Q: What is the target, and where does the binder sit?

A: It is a bacterial CYTH domain-containing protein. The site spans strands, a helical stretch and neighbouring loops.

Q: The target sequence is: MEIERKFLIRSLPEQLDSFPFHQIEQGYLCTEPVVRIRRQDEDYYLTYKSRGLMVREEYNLPLTREAWLHLRPKADGILITKKRYLIPLPPHHTIELDIFEGELAPLILAEVEFDTEEEAKAFVPPEWFGEDVTYSDRYHNSVLSRGISSLPERPLP

The starting design, a 65-residue minibinder, is: MSRREDRRLRKRLRALEEARDILKDQVELNPNDRRIRRTGRKFIKILEQLIEYVREELRRSRRRR

The two are predicted to dock like this:
Amino acid sequence: MEIERKFLIRSLPEQLDSFPFHQIEQGYLCTEPVVRIRRQDEDYYLTYKSRGLMVREEYNLPLTREAWLHLRPKADGILITKKRYLIPLPPHHTIELDIFEGELAPLILAEVEFDTEEEAKAFVPPEWFGEDVTYSDRYHNSVLSRGISSLPERPLP
Amino acid sequence: MSRREDRRLRKRLRALEEARDILKDQVELNPNDRRIRRTGRKFIKILEQLIEYVREELRRSRRRR
């Protein structure tokens, strides 16, 4: 079970370059429900996510590099590329700050995962977070895989 | 139904079938990894349901012609 909230940001945090990040490339074999392939640095995954917004069932399994290369051309829509920074949020949360690349640039999203729905609902975002887009379908990565036409209308900065 | 939609459904069907076959192989090659075995079997079951759904959509598309 995955429980997360998702936000636009108002500003980048100070010293962003001091945090570790992953380079991510991902594509979708199916968008509803989600069947996703992902390269994260030199690790590869196949993921299922059920329908849902804040709460979804999730299965995540490793793929070999060969399996990734085989499935990659079969993805529907665009391949999404992004850098995902891991920013601690004490006492026990981590912000996953996604800076999108390519066609989706300069979109930036912050995600936070929670152990319970109660924690998610009670979460008070830091000052540099912007609009809560958890319940907006158009910011799901599966919808973003359709490319620029899935984003807020005109124009991206 | 349109040729473009039919082609998209066929592409999706092939992708799902290949993902399912890859997972089946992974489960077979890792008999001692309980996580891969348990999660892989659940995932394979989901993929088989999705494959059948897409096959039925293709059948309906042909019948409507």

How do they meet?

A: The binder's first helix runs past the target's Leu29, His70 and Lys74, while its second lies against Tyr48, Tyr59 and Leu61. Every structure and effect described here is computed, not measured. Each step changes the binder, starting from the template, meaning the best design so far.

Q: After Lys11Tyr and Ile36Leu, does the binder attach better?

A: No, it is predicted to attach less well. Tyr11 keeps the contact with target Lys74 and adds hydrogen bonds to the nearby target backbone, while position 36 still only grazes target Leu61. Binder Ala15 loses target Leu29, but the contacts offer no clear explanation.

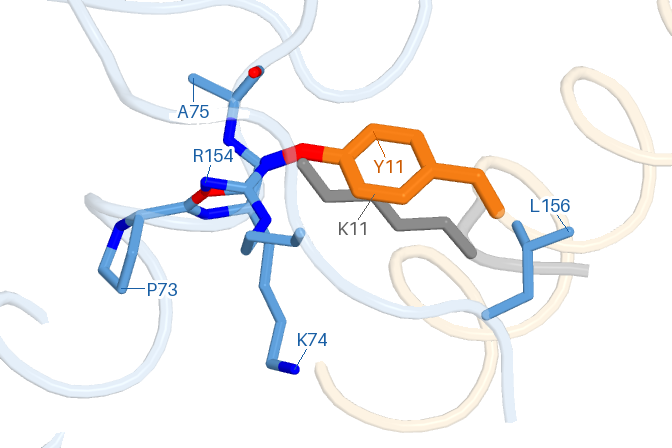
Lys11Tyr near target Pro73, Lys74 and Ala75, with the old side chain gray, the new one orange and target residues blue. Each close-up shows one of several predicted models, with close polar atoms joined by dashes; a bond that most other predictions lack is treated as absent in the text.

Q: Could Lys42Phe with Phe43Thr boost binding?

A: No, predicted binding falls sharply, and no reliable complex emerges. Lys42 lay against target Tyr59, and Phe43 covered a broad patch including target Val35, Leu46, Tyr48 and Tyr59. Threonine is probably too small to replace that ring, though either substitution could contribute.

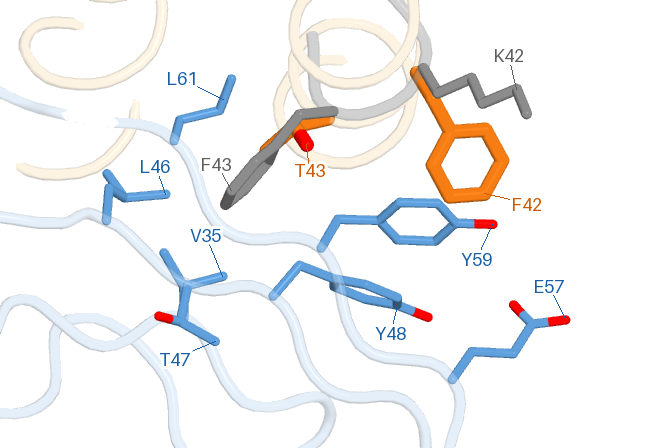
Phe43Thr and Lys42Phe amid target Val35, Leu46, Tyr48, Tyr59 and Leu61.

Q: Will Arg12Ala and Ala15Pro let the binder engage more strongly?

A: No, far less strongly in the prediction, which cannot place the binder confidently. Alanine cannot make Arg12's salt bridge to target Asp76, and proline may distort the helix where Ala15 met target Leu29.

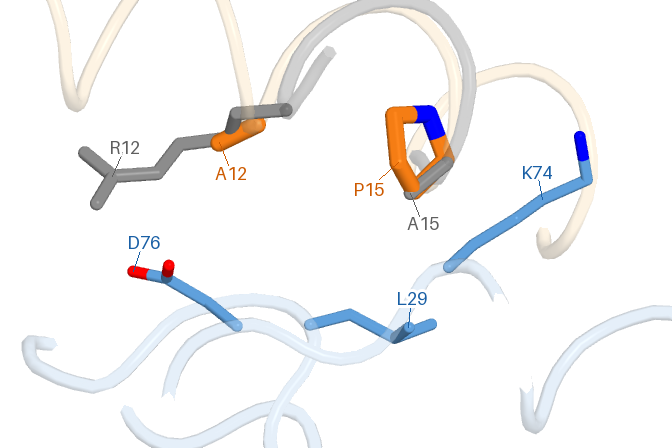
Ala15Pro and Arg12Ala beside target Leu29, Lys74 and Asp76.

Q: How does Leu16Thr with Ile22Lys compare with the template?

A: It is expected to underperform badly, with no dependable binding arrangement. Leu16 rested on target Val35, and Ile22 on target Ala67 and Leu71. Polar or charged replacements plausibly suit these hydrophobic surfaces poorly.

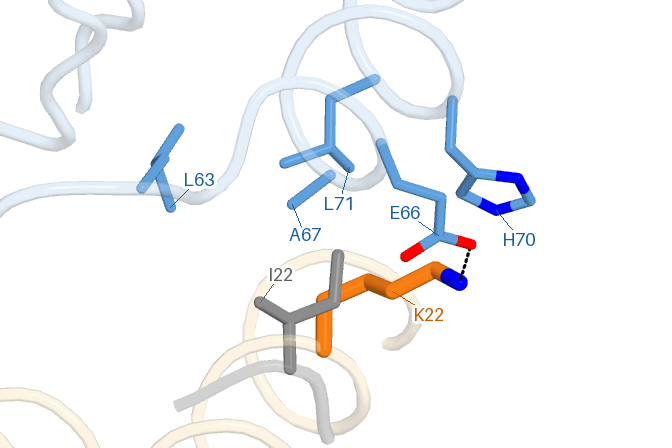
Ile22Lys near target Ala67, His70 and Leu71.

Q: Do Ala19Lys and Ile22Leu improve complementarity?

A: No, modelled binding worsens greatly, and the binder's position is again uncertain. Ala19 lightly touched target Leu29, Leu46 and Leu71, so a long, charged lysine may not fit there. Leucine at 22 is the milder change, but its effect cannot be separated.

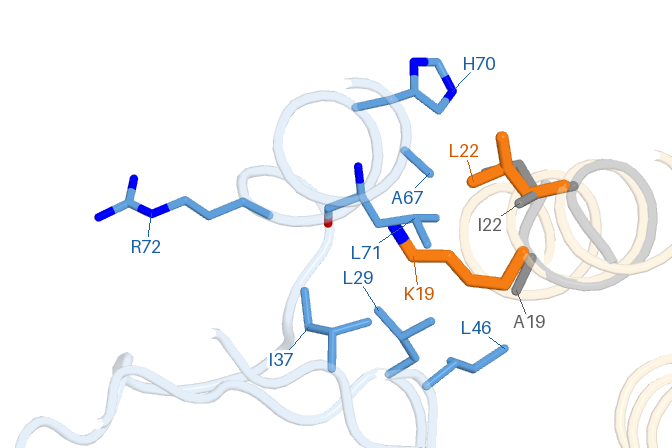
Ile22Leu and Ala19Lys, laid onto the earlier design's pose, near target Leu29, Leu46, Ala67 and Leu71.

Q: With Arg14Ser and Ile46Val, is attachment better?

A: Yes, it is predicted to attach better, and this becomes the template. Arg14 had no stable partner, whereas Ser14 hydrogen-bonds to target Lys74. Removing a positive charge near that lysine may also help. Binder Val46 keeps target Tyr48 but gives up Tyr59, and binder Phe43 loses target Val35. Neither substitution can take sole credit.

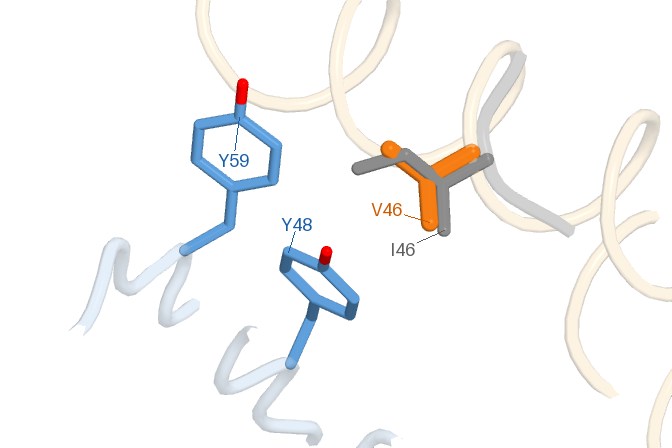
Ile46Val beside target Tyr48 and Tyr59.

Q: Could Glu18Phe and Gly40Asp strengthen binding?

A: No, they likely reduce predicted binding greatly. Phe18 lies against target Ala67, His70 and Leu71, but lacks Glu18's hydrogen bond to His70 and its contact with Lys74. Asp40 puts a charge at the edge of hydrophobic target Leu61. Either could be costly.

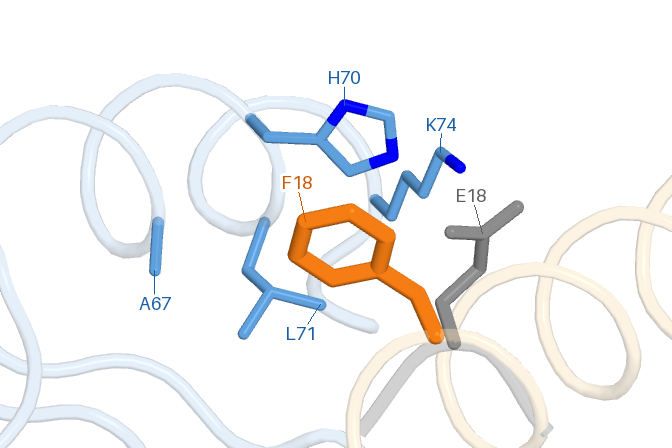
Glu18Phe among target Ala67, His70, Leu71 and Lys74.

Q: Will Glu18Trp with Leu47Glu give stronger engagement?

A: No, weaker engagement is expected. Trp18 still touches target His70 and Lys74, but the hydrogen bond disappears again, suggesting that bulk cannot replace it. Glu47 also largely loses the hydrophobic contact Leu47 made with target Val35.

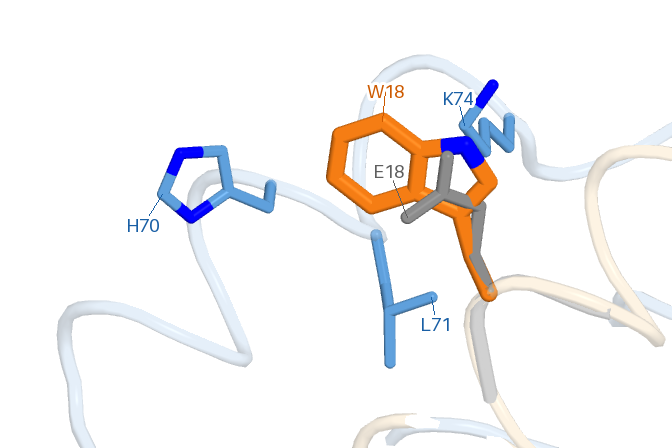
Glu18Trp beside target His70, Leu71 and Lys74.

Q: How do Glu18Asp and Gln26Leu measure up?

A: The pair is predicted to outperform the template and is carried forward. Asp18 keeps the hydrogen bond to target His70 and forms a salt bridge with Lys74, which Glu18 makes in the starting design but not in the outgoing template. Leu26 trades a hydrogen bond to the backbone of target Pro62 for hydrophobic contact with Leu61 and Pro62. Both may contribute.

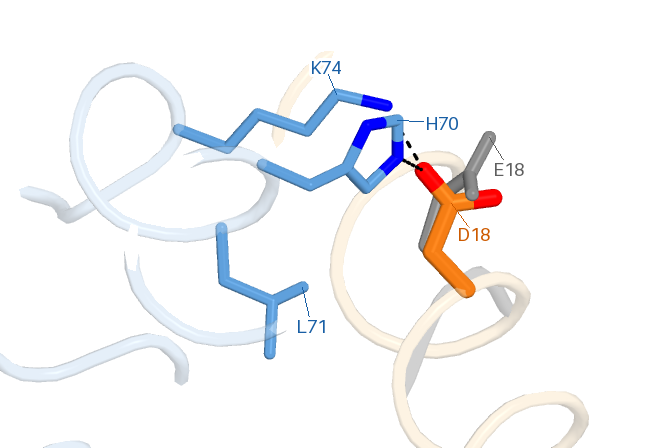
Glu18Asp beside target His70, Leu71 and Lys74.

Q: Do Arg8Gln and Leu16Phe improve the fit?

A: No, computed binding is essentially unchanged, so the template stays. Gln8 replaces a salt bridge to target Asp76 with a hydrogen bond. Phe16 reaches beyond target Val35 to Leu29 and Cys30, while binder Leu47 loses Val35. Gains and losses may cancel.

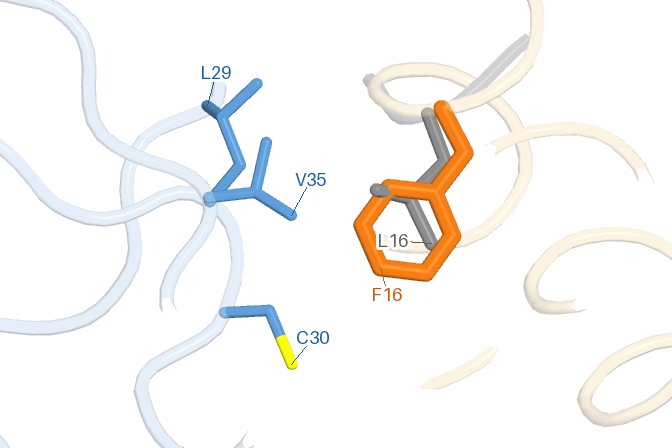
Leu16Phe against target Leu29, Cys30 and Val35.

Q: After Lys42Arg and Val46Gln, does the binder hold on better?

A: No, it is predicted to hold about as before, and neither is kept. Arg42 lies against target Tyr59 as lysine did. Gln46 maintains contact with target Tyr48 and adds a hydrogen bond, with no evident net benefit.

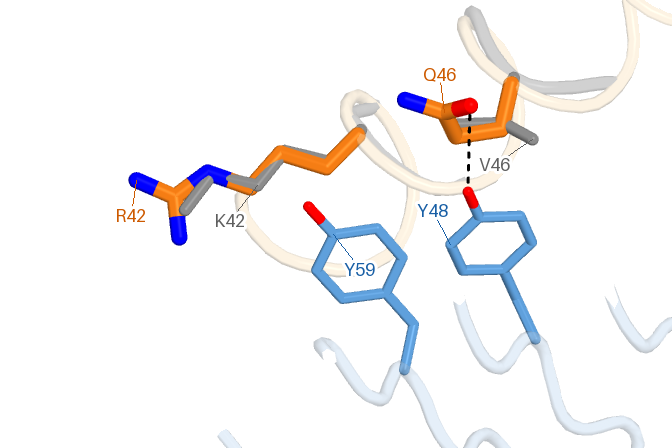
Val46Gln and Lys42Arg beside target Tyr48 and Tyr59.

Q: Could Thr39Phe with Leu47Trp boost affinity?

A: No, expected affinity drops steeply. Trp47 extends from target Val35 to Leu46 and Tyr48, but Phe39 keeps only Tyr59, losing Leu61. Binder Leu23, Leu26 and Lys42 also lose contacts, so the larger rings may push the binder out of place.

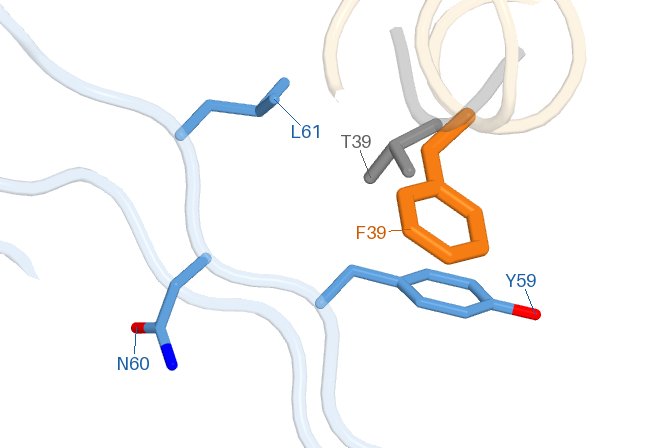
Thr39Phe near target Tyr59, Asn60 and Leu61.

Q: Will Arg8Lys and Gly40Leu tighten the interaction?

A: No, it is modelled as much weaker. Despite its charge, Lys8 does not sustain the salt bridge to target Asp76. Leu40 presses on target Leu61, which glycine only brushed, while binder Leu26 loses both Leu61 and Pro62. The added bulk may crowd it out.

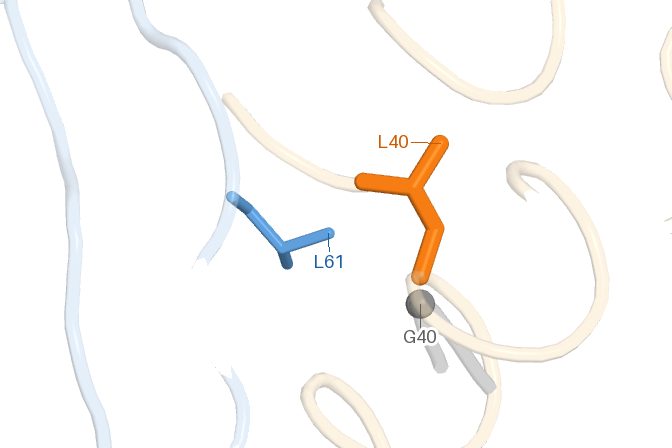
Gly40Leu beside target Leu61.

Q: How does Ala15Leu with Leu26Ile fare against the template?

A: It is predicted to fall far short. Leu15 touches target Leu29 and Lys74 as alanine did, but its neighbours Ser14 and Leu16 lose target Lys74 and Val35, respectively. Ile26 meets target Leu63 instead of Leu61 and Pro62. Size and branching probably matter even among hydrophobic residues.

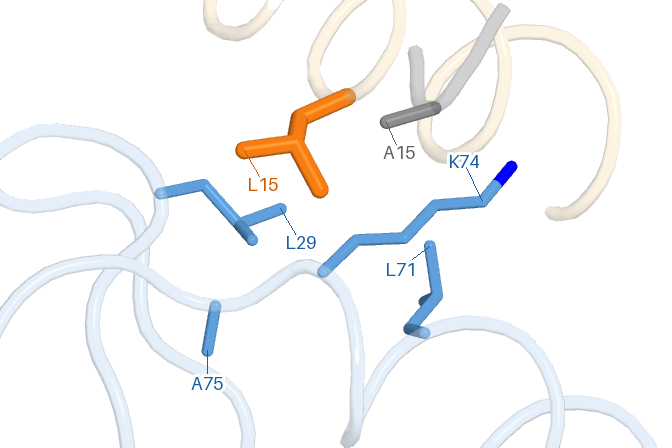
Ala15Leu near target Leu29, Leu71, Lys74 and Ala75.

Q: Do Leu23Phe and Lys42Glu make the surfaces more complementary?

A: No, computed binding worsens greatly. Phe23 keeps target Leu46 and Leu61, and Glu42 keeps Tyr59. Elsewhere, binder Phe43 regains target Val35 but loses Tyr59, Leu16 loses Val35, and Leu26 loses Pro62. The larger ring or the reversed charge may shift the fit.

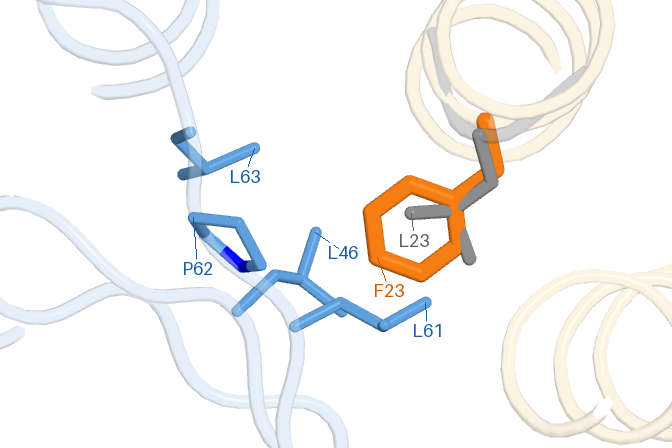
Leu23Phe among target Leu46, Leu61, Pro62 and Leu63.

Q: With Leu23Phe and Ile36Asp, does the binder attach better?

A: No, it is predicted to attach far less well. Phe23 again retains leucine's partners, and Asp36 loses a slight contact with target Leu61. Despite new contacts elsewhere, binder Leu26 leaves target Leu61 and Pro62. Two large setbacks cast suspicion on Phe23, though it never appears alone.

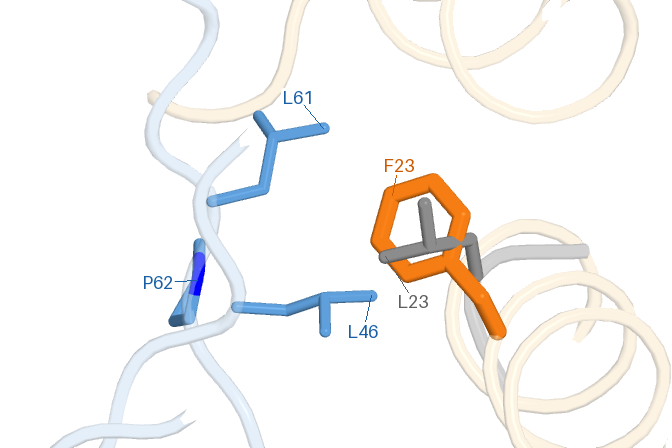
Leu23Phe beside target Leu46, Leu61 and Pro62.

Q: Which design is best overall?

A: The one carrying Arg14Ser, Glu18Asp, Gln26Leu and Ile46Val. Its interface is confidently modelled, and its predicted binding is far better than the starting design's.

Its sequence is: MSRREDRRLRKRLSALEDARDILKDLVELNPNDRRIRRTGRKFIKVLEQLIEYVREELRRSRRRR

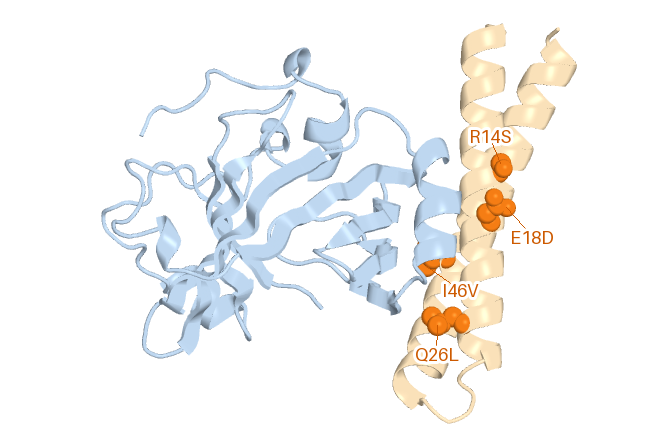
The final complex, with the target pale blue, the binder pale orange and side chains that differ from the start as orange spheres.

Q: What does this target want from a binder?

A: The predictions favor a closely fitted hydrophobic centre with a polar flank, although paired substitutions leave individual roles uncertain. Binder Phe43 supplies a broad aromatic surface against the target's strands, supported by Thr39, Val46 and Leu47. Ile22 covers target Ala67 and Leu71, Leu23 covers Leu46 and Leu61, and Leu26 covers Leu61 and Pro62.

On the flank, they favor an acidic residue at binder position 18 for target His70 and Lys74, serine at 14 for Lys74, and arginines at 8 and 12 for Asp76. There seems to be room for phenylalanine at 16, arginine at 42 and glutamine at 46.

They argue against aromatics at binder position 18, extra bulk at 15, 19, 23, 39 or 40, charges facing hydrophobic patches, proline within the helix, and shrinking Phe43. New contacts appear to be a poor trade when they pull binder Leu26 away from target Leu61 and Pro62.